The surface our binder covers is a stretch of short strands and loops near the end of the target chain, offering exposed backbone and a mix of polar and hydrophobic side chains. It belongs to the disease resistance R13L4/SHOC-2-like LRR domain-containing protein of Amphimedon queenslandica.

Here is the target, possibly one domain of that protein: MVYCMVQYNELRCLPNNVIKLDKLSKIFASYNKLQCLPVDIGQLTNLQYLNISHNSLTVLPHSITSLSHLEELDVSGNSLGALPDGLERLTVLRTFNLSENRLNKIPPNLGEMRNLTKLSLSENKLKALPPLVGLERITEIDLSQNQLNEFPIIRPGKTLK

And here is our starting minibinder, 63 residues long: MSSYKLSKNSLIRIEPQPNGKLKAYFIAIDEDGDEVSSTAIIAYDEDELENMFKGVDVKKIKQ

Here is the predicted structure of the unmutated complex.
Amino acid sequence: MVYCMVQYNELRCLPNNVIKLDKLSKIFASYNKLQCLPVDIGQLTNLQYLNISHNSLTVLPHSITSLSHLEELDVSGNSLGALPDGLERLTVLRTFNLSENRLNKIPPNLGEMRNLTKLSLSENKLKALPPLVGLERITEIDLSQNQLNEFPIIRPGKTLK
Amino acid sequence: MSSYKLSKNSLIRIEPQPNGKLKAYFIAIDEDGDEVSSTAIIAYDEDELENMFKGVDVKKIKQ
Repeated sequence: MVYCMVQYNELRCLPNNVIKLDKLSKIFASYNKLQCLPVDIGQLTNLQYLNISHNSLTVLPHSITSLSHLEELDVSGNSLGALPDGLERLTVLRTFNLSENRLNKIPPNLGEMRNLTKLSLSENKLKALPPLVGLERITEIDLSQNQLNEFPIIRPGKTLK
Repeated sequence: MSSYKLSKNSLIRIEPQPNGKLKAYFIAIDEDGDEVSSTAIIAYDEDELENMFKGVDVKKIKQ
């Protein structure tokens, strides 16, 4: 239960050696000026919570998909234009906040994140969504303030017998 | 609170939120008529929700 709490500062990067703190379970780094994450952030294999909202990120490193215990990821309020491949490897992610970015498309692999219960895509530039029927536990999707003119293909969070 | 029947096994319930947004609950109905699951879609306002519903045949259900 090791936390890194550095939110509401002026950081442009996380400390280079943060990836060596392999017992970190939570990182709170919102409201900084982060321009990138460590390329090897995926080495934090015990990380369960990552809040990097309200920063200046334009990309997420591919290794973020190796955070196999990550339950909550908040990257809202950044400048992300694309998402890395392999997000379905985040098999226990329940909450994913992508709001307030610059996304114009969502990779189809996001529809394979079977444990996702809450997904926020508000305030992006989306004109369409891939099928999201693989989100078997989804209870809430925020699609407000995009450019969608079709209803997303979804399935309720539970299946009837 | 407005409800729209989407099919015999599903309906949509729209709930205004305090922040002015709309929550559209997609509700699964079992064969006995009981509500067994729901997924919420959040839209900014009625115009945005209507744009998403274009071409969908729904019937308002009086509560």

Every structure here is predicted, and every verdict on binding is drawn from those predictions, with nothing measured. We compare each variant with the best design so far, the incumbent. Substitutions are always in the binder.

## Variant 1: Asn51 to Gln, Met52 to Thr

We begin in the binder's helix. Asn51 grazes target residues Leu148 to Glu150, while Met52 rests on target Leu148 and shares a backbone hydrogen bond with target Phe151. The pair of substitutions is predicted to diminish binding. No reliable complex emerges, and we cannot apportion the blame.

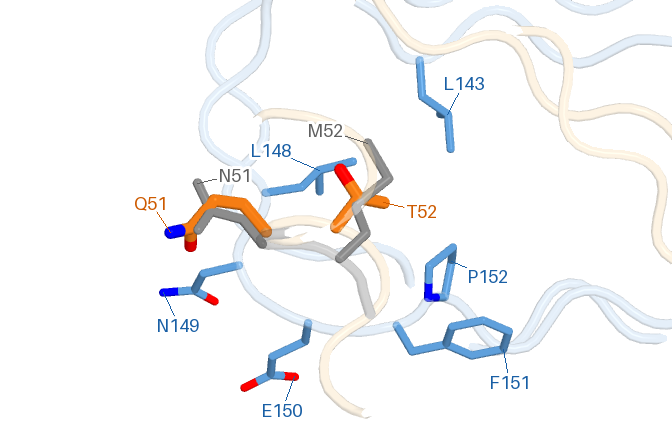
Asn51 to Gln and Met52 to Thr, with old side chains gray, new ones orange, and target residues, including Leu148 and Phe151, blue. Dashes in these pictures mark polar contacts in a single prediction; only those that persist from model to model count as bonds in the text.

## Variant 2: Ile42 to Glu

Ile42, on the binder's fourth strand, lies against target Glu140 and Asp142 and bonds to the target backbone at Ile141, Leu143 and Ser144. With glutamate, predicted binding diminishes. The binder's placement becomes uncertain, plausibly because the two target acids repel a third.

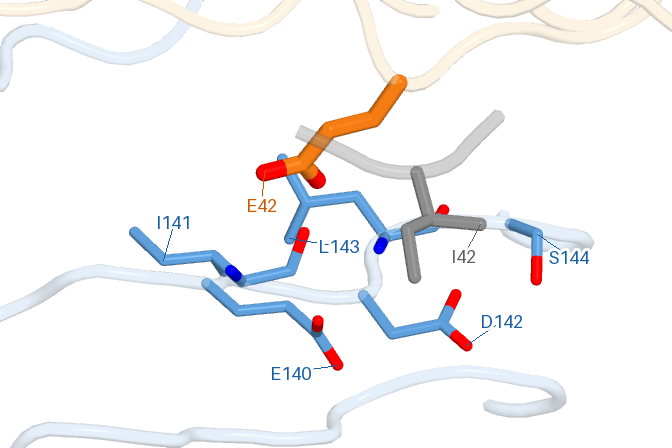
Ile42 to Glu, laid onto the earlier design's pose, near target Glu140 and Asp142.

## Variant 3: Val36 to Ile, Ser37 to Ala

Earlier on that strand, Val36 brushes target Lys158 and Leu160, and Ser37 brushes target Pro156 and Lys158. Together the substitutions are predicted to boost binding, and both go forward.

Ala37 now sits against target Pro156, and binder Ser38 gains a backbone bond to target Gly157. Binder Phe26 trades target Phe151 for Pro156, while binder Ile41 picks up Phe151. Greater hydrophobicity may seat the strand better, though neither substitution can take sole credit.

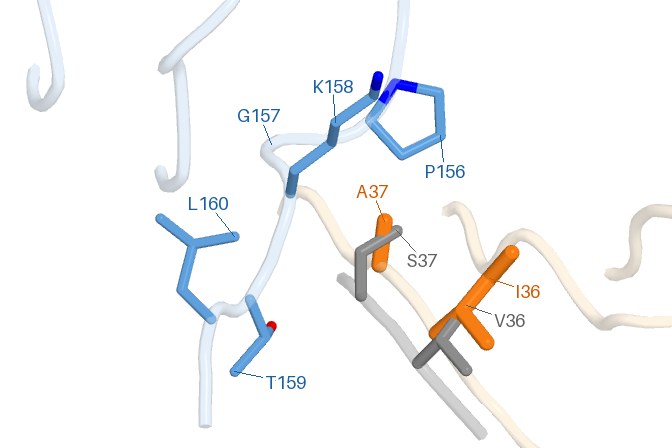
Val36 to Ile and Ser37 to Ala, beside target Pro156 through Leu160.

## Variant 4: Ser38 to Glu

Next comes Ser38, with its new backbone bond to target Gly157. Glutamate is predicted to diminish binding. It leans on target Pro156, but the Gly157 bond disappears, binder Phe26 and Ala37 lose Pro156, and binder Thr39 loses target Thr139. The longer side chain seems to displace its neighbours.

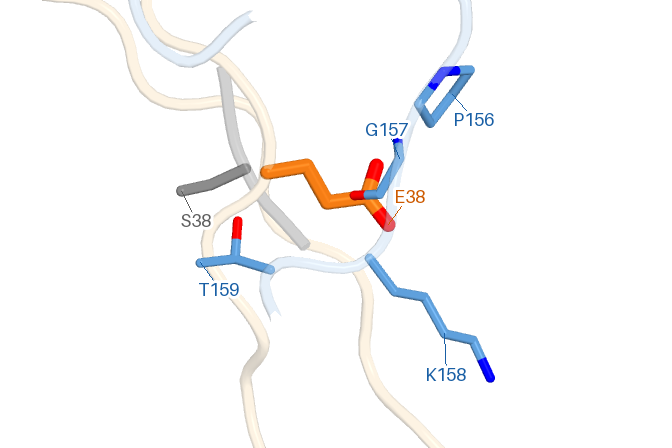
Ser38 to Glu, with target Pro156 through Thr159.

## Variant 5: Tyr44 to Lys

In a binder loop, Tyr44 lies against target Ser144 and Gln145. Here lysine diminishes predicted binding, so the incumbent stays. Lys44 keeps only Gln145, and binder Phe26 regains target Phe151. These small shifts offer no clear explanation.

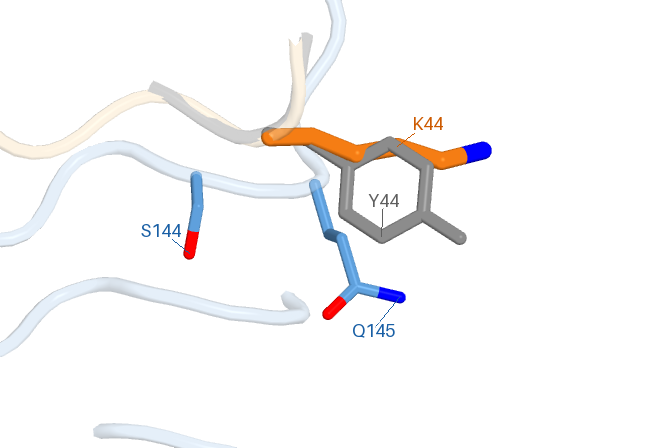
Tyr44 to Lys, beside target Ser144 and Gln145.

## Variant 6: Met52 to Ser

Back in the helix, Met52 now touches target Glu150 and Phe151 and retains its backbone bond to the latter. Serine is predicted to diminish binding sharply. There is no dependable bound arrangement, perhaps because a short polar group cannot cover the surface that methionine did.

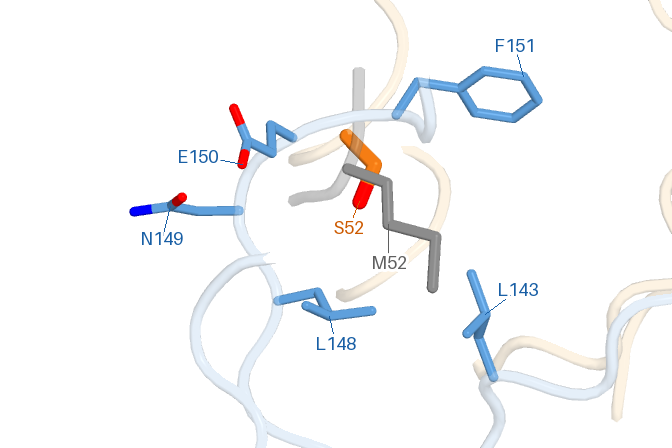
Met52 to Ser, laid onto the earlier design's pose, near target Leu148, Glu150 and Phe151.

## Variant 7: Met52 to Gln

What about glutamine in place of that same methionine, against target Glu150 and Phe151? Predicted binding diminishes greatly, again without a trustworthy complex. Since glutamine has roughly methionine's reach, the position probably needs hydrophobic character, which length cannot replace.

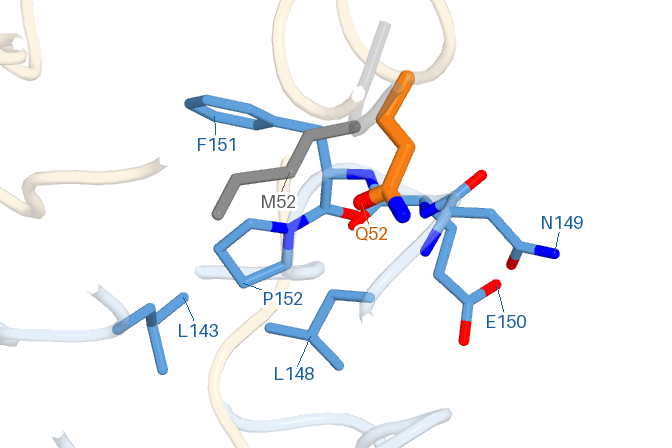
Met52 to Gln, laid onto the earlier design's pose, near target Leu148 through Pro152.

## Variant 8: Leu6 to Tyr

Over on the first strand, Leu6 makes no consistent contact with the target. Tyrosine is predicted to boost binding, giving us a new incumbent. It reaches target Phe151, and the likely benefit is an aromatic ring adding packing across a gap that leucine did not span.

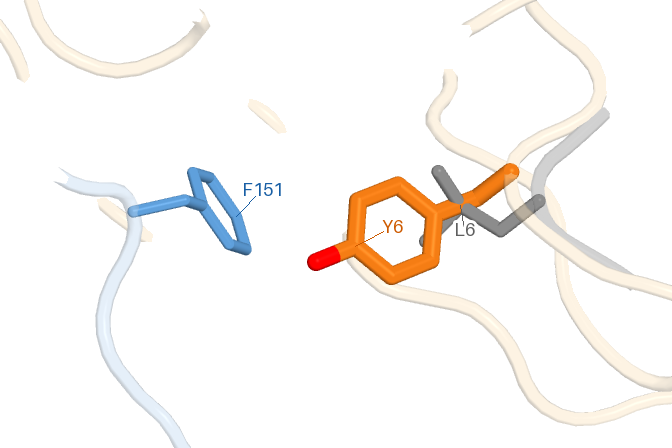
Leu6 to Tyr, with target Phe151.

## Variant 9: Glu48 to Ala

The helix residue Glu48 rests on target Ser144 and hydrogen bonds to the backbone of target Gln145 and Asn146. Alanine is expected to diminish binding severely. The binder cannot be placed with confidence, which suggests that the carboxylate anchors the helix to this loop as a methyl group cannot.

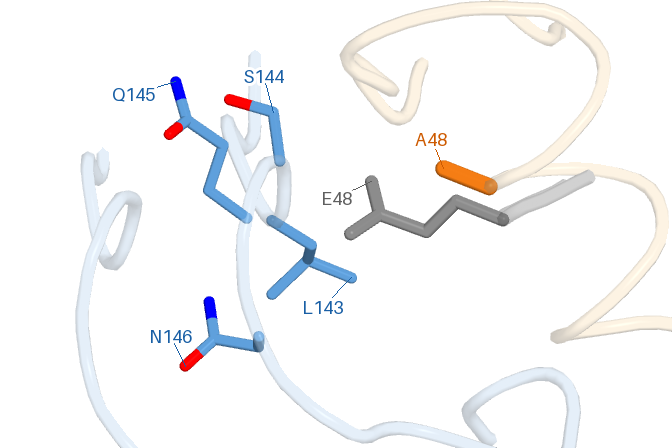
Glu48 to Ala, beside target Leu143 through Asn146.

## Variant 10: Tyr44 to Lys

Tyr44 still lies against target Ser144 and Gln145 when it is again replaced by lysine. This time the prediction is a large boost to binding, and Lys44 joins the incumbent.

As before, lysine touches only Gln145, so its contacts do not explain the reversal. The only sequence difference from variant 5 is Tyr6, a hint that a substitution's predicted effect can depend on its background.

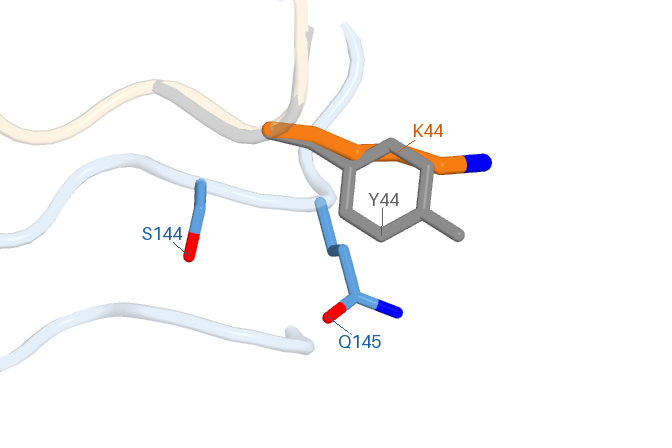
Tyr44 to Lys, with target Ser144 and Gln145.

## Variant 11: Ile36 to Ser

In this incumbent, Ile36 shares a backbone bond with target Leu160. Modelled binding diminishes steeply with serine. Position 36 loses steady contact, and binder Tyr6, Phe26 and Ala37 let go of target Phe151, Ile154 and Pro156, respectively. Branched isoleucine favours an extended backbone, so it may hold this end of the strand in shape.

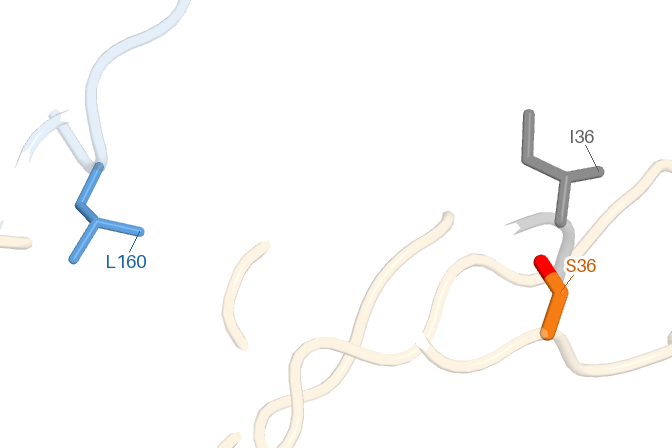
Ile36 to Ser, near target Leu160.

## Variant 12: Ser38 to Glu, Asn51 to Gln

Ser38 now bonds to the backbone of target Gly157 and Lys158 and touches Leu160, while Asn51 still skims target Leu148 to Glu150. Changing both is predicted to diminish binding greatly. No convincing complex results. Variant 4 casts suspicion on the glutamate, but this pair cannot separate the effects.

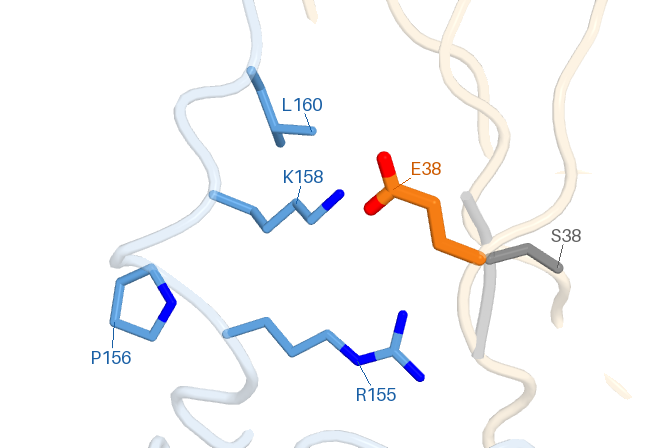
Ser38 to Glu, with target Arg155, Pro156, Lys158 and Leu160.

## Variant 13: Ser3 to Ala, Asn51 to Gln

Ser3, on the first strand, has no stable target partner, and Asn51 has only its light touch on target Leu148 to Glu150. Computed binding is much diminished. Ala3 stays out of contact and Gln51 settles on target Asn149, but binder Ile36 and Ser38 lose their backbone bonds to target Leu160 and Lys158, respectively. That loosening may be the cost, and either substitution could cause it.

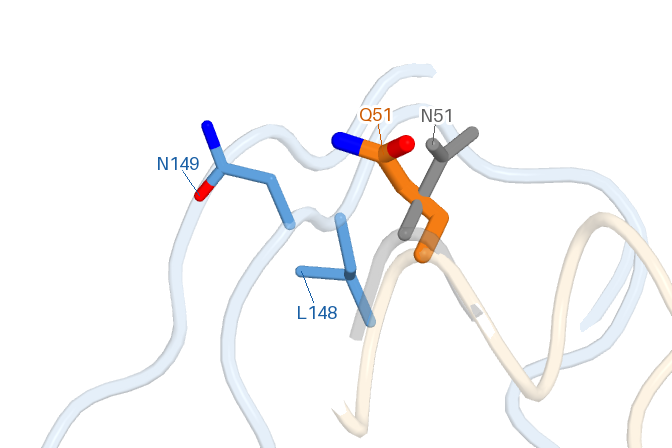
Asn51 to Gln, beside target Leu148 and Asn149.

## Variant 14: Ala28 to Gln, Ser38 to Glu

Ala28, on the third strand, just reaches target Pro156, and Ser38 holds target Gly157, Lys158 and Leu160. This combination is predicted to diminish binding heavily. Gln28 presses on Pro156, and Glu38 keeps Lys158 and Leu160 but drops the Gly157 bond. That loss echoes variant 4 and may matter, although Gln28 could also contribute.

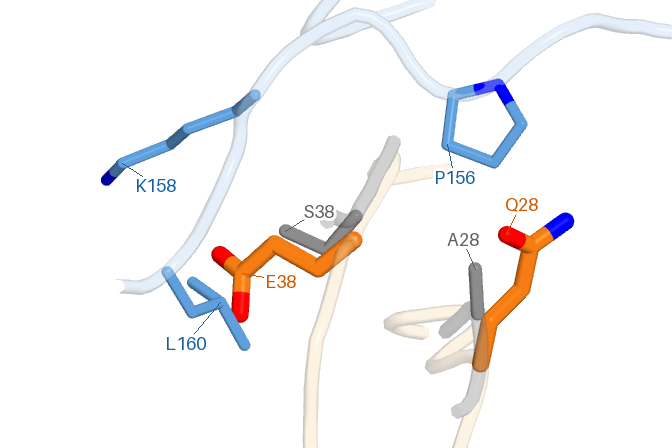
Ala28 to Gln and Ser38 to Glu, with target Pro156, Lys158 and Leu160.

## Variant 15: Ala40 to Ile, Asn51 to Gln

Midway along the fourth strand, Ala40 pairs its backbone with target Thr139 and Ile141 and touches Glu140. Asn51 grazes target Leu148 to Glu150. With both replaced, predicted binding diminishes drastically. The binder's position is unresolved, leaving no contacts to tell us which substitution matters.

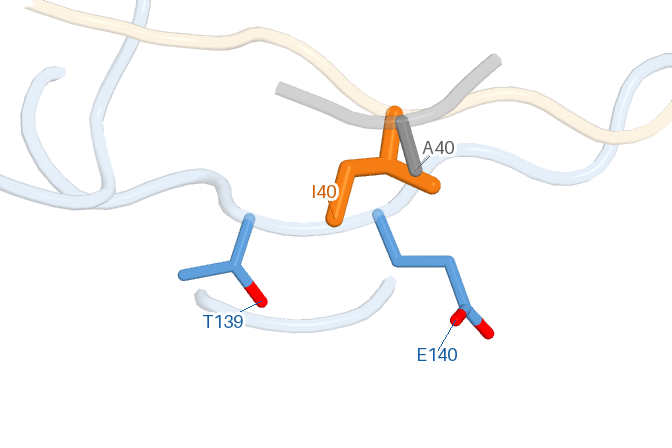
Ala40 to Ile, laid onto the earlier design's pose, beside target Thr139 and Glu140.

## Variant 16: Ala40 to Ile

Now Ala40 alone changes, opposite target Thr139, Glu140 and Ile141. Isoleucine by itself is predicted to diminish binding sharply, again with no reliable placement. Although isoleucine generally suits strands, its bulk here probably keeps the two backbones from pairing.

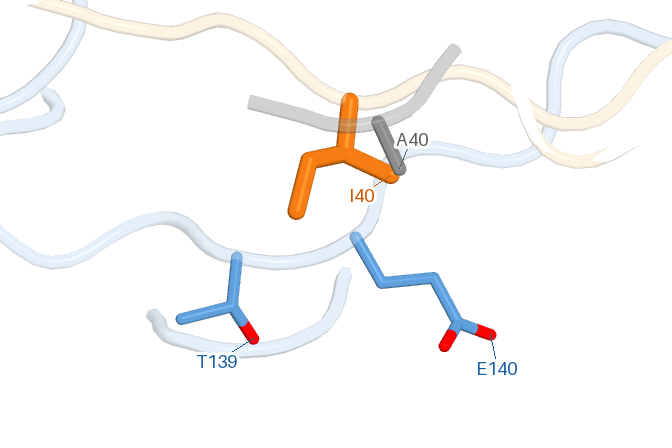
Ala40 to Ile, with target Thr139 and Glu140.

## Variant 17: Ser38 to Glu, Ala40 to Ile

Both original residues bond to target backbone, Ser38 at Gly157 and Lys158, and Ala40 at Thr139 and Ile141. The prediction is greatly diminished binding. No credible complex appears. Each substitution has been unfavourable alone, and together they may disturb pairing with both target segments.

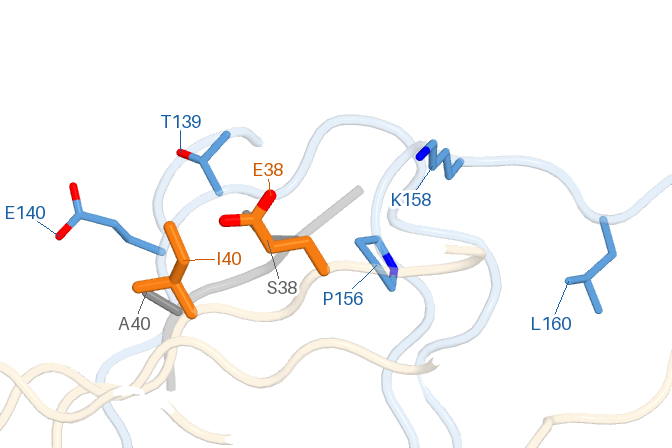
Ser38 to Glu and Ala40 to Ile, with target Thr139, Glu140, Pro156, Lys158 and Leu160.

## Variant 18: Ser38 to Glu

Here only Ser38 changes, where it meets target Gly157, Lys158 and Leu160. Glutamate is predicted to diminish binding severely, and the incumbent stands. The bound arrangement is uncertain. Even with target Arg155 and Lys158 nearby, a poor fit seems to outweigh any attraction between charges.

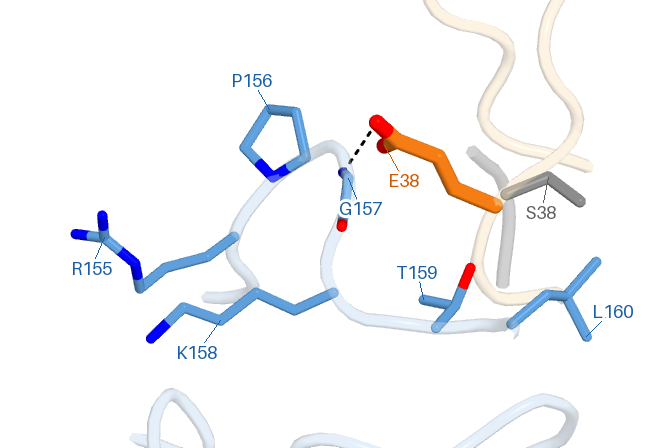
Ser38 to Glu, beside target Arg155 through Leu160.

## What this target wants

The best design is variant 10. It carries Leu6 to Tyr, Val36 to Ile, Ser37 to Ala and Tyr44 to Lys, which together are predicted to boost binding greatly over the start, with a confidently modelled interface.

Here is its sequence: MSSYKYSKNSLIRIEPQPNGKLKAYFIAIDEDGDEIASTAIIAKDEDELENMFKGVDVKKIKQ

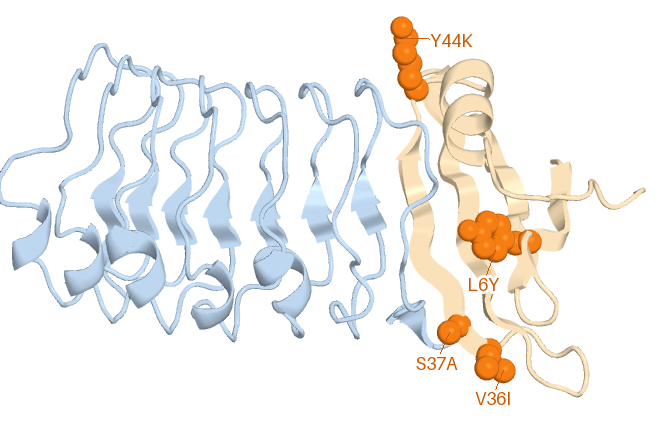
The whole final complex, with the target pale blue, the binder pale orange, and side chains that differ from the start as orange spheres.

First, the predictions favour a strand, binder residues 36 to 42, that hydrogen bonds to the target backbone along Ile138 to Ser144 and Gly157 to Leu160. They favour isoleucine at 36, small residues at 37, 38 and 40, and an uncharged Ile42 beside the target's acids. Binder Thr39 and Ile41 also carry this interface, though neither is varied.

Second, they favour hydrophobic and aromatic side chains around target Phe151, supplied by binder Tyr6, Ile12, Phe26, Ile41, Met52 and Phe53. Polar contacts complete the site. Binder Glu48 holds the backbone of target Gln145 and Asn146, while the unvaried binder Lys21 and Lys23 meet target Ser144 and Glu140, respectively. Lysine at binder position 44 is favoured only in the background containing Tyr6.

Finally, the predictions argue against serine at binder position 36, glutamate at 38 or 42, bulk at 40, removing the carboxylate at 48, and polar replacements at 52. Glutamine at 51 appears only in losing variants, but it is never tried alone, so its own effect remains open.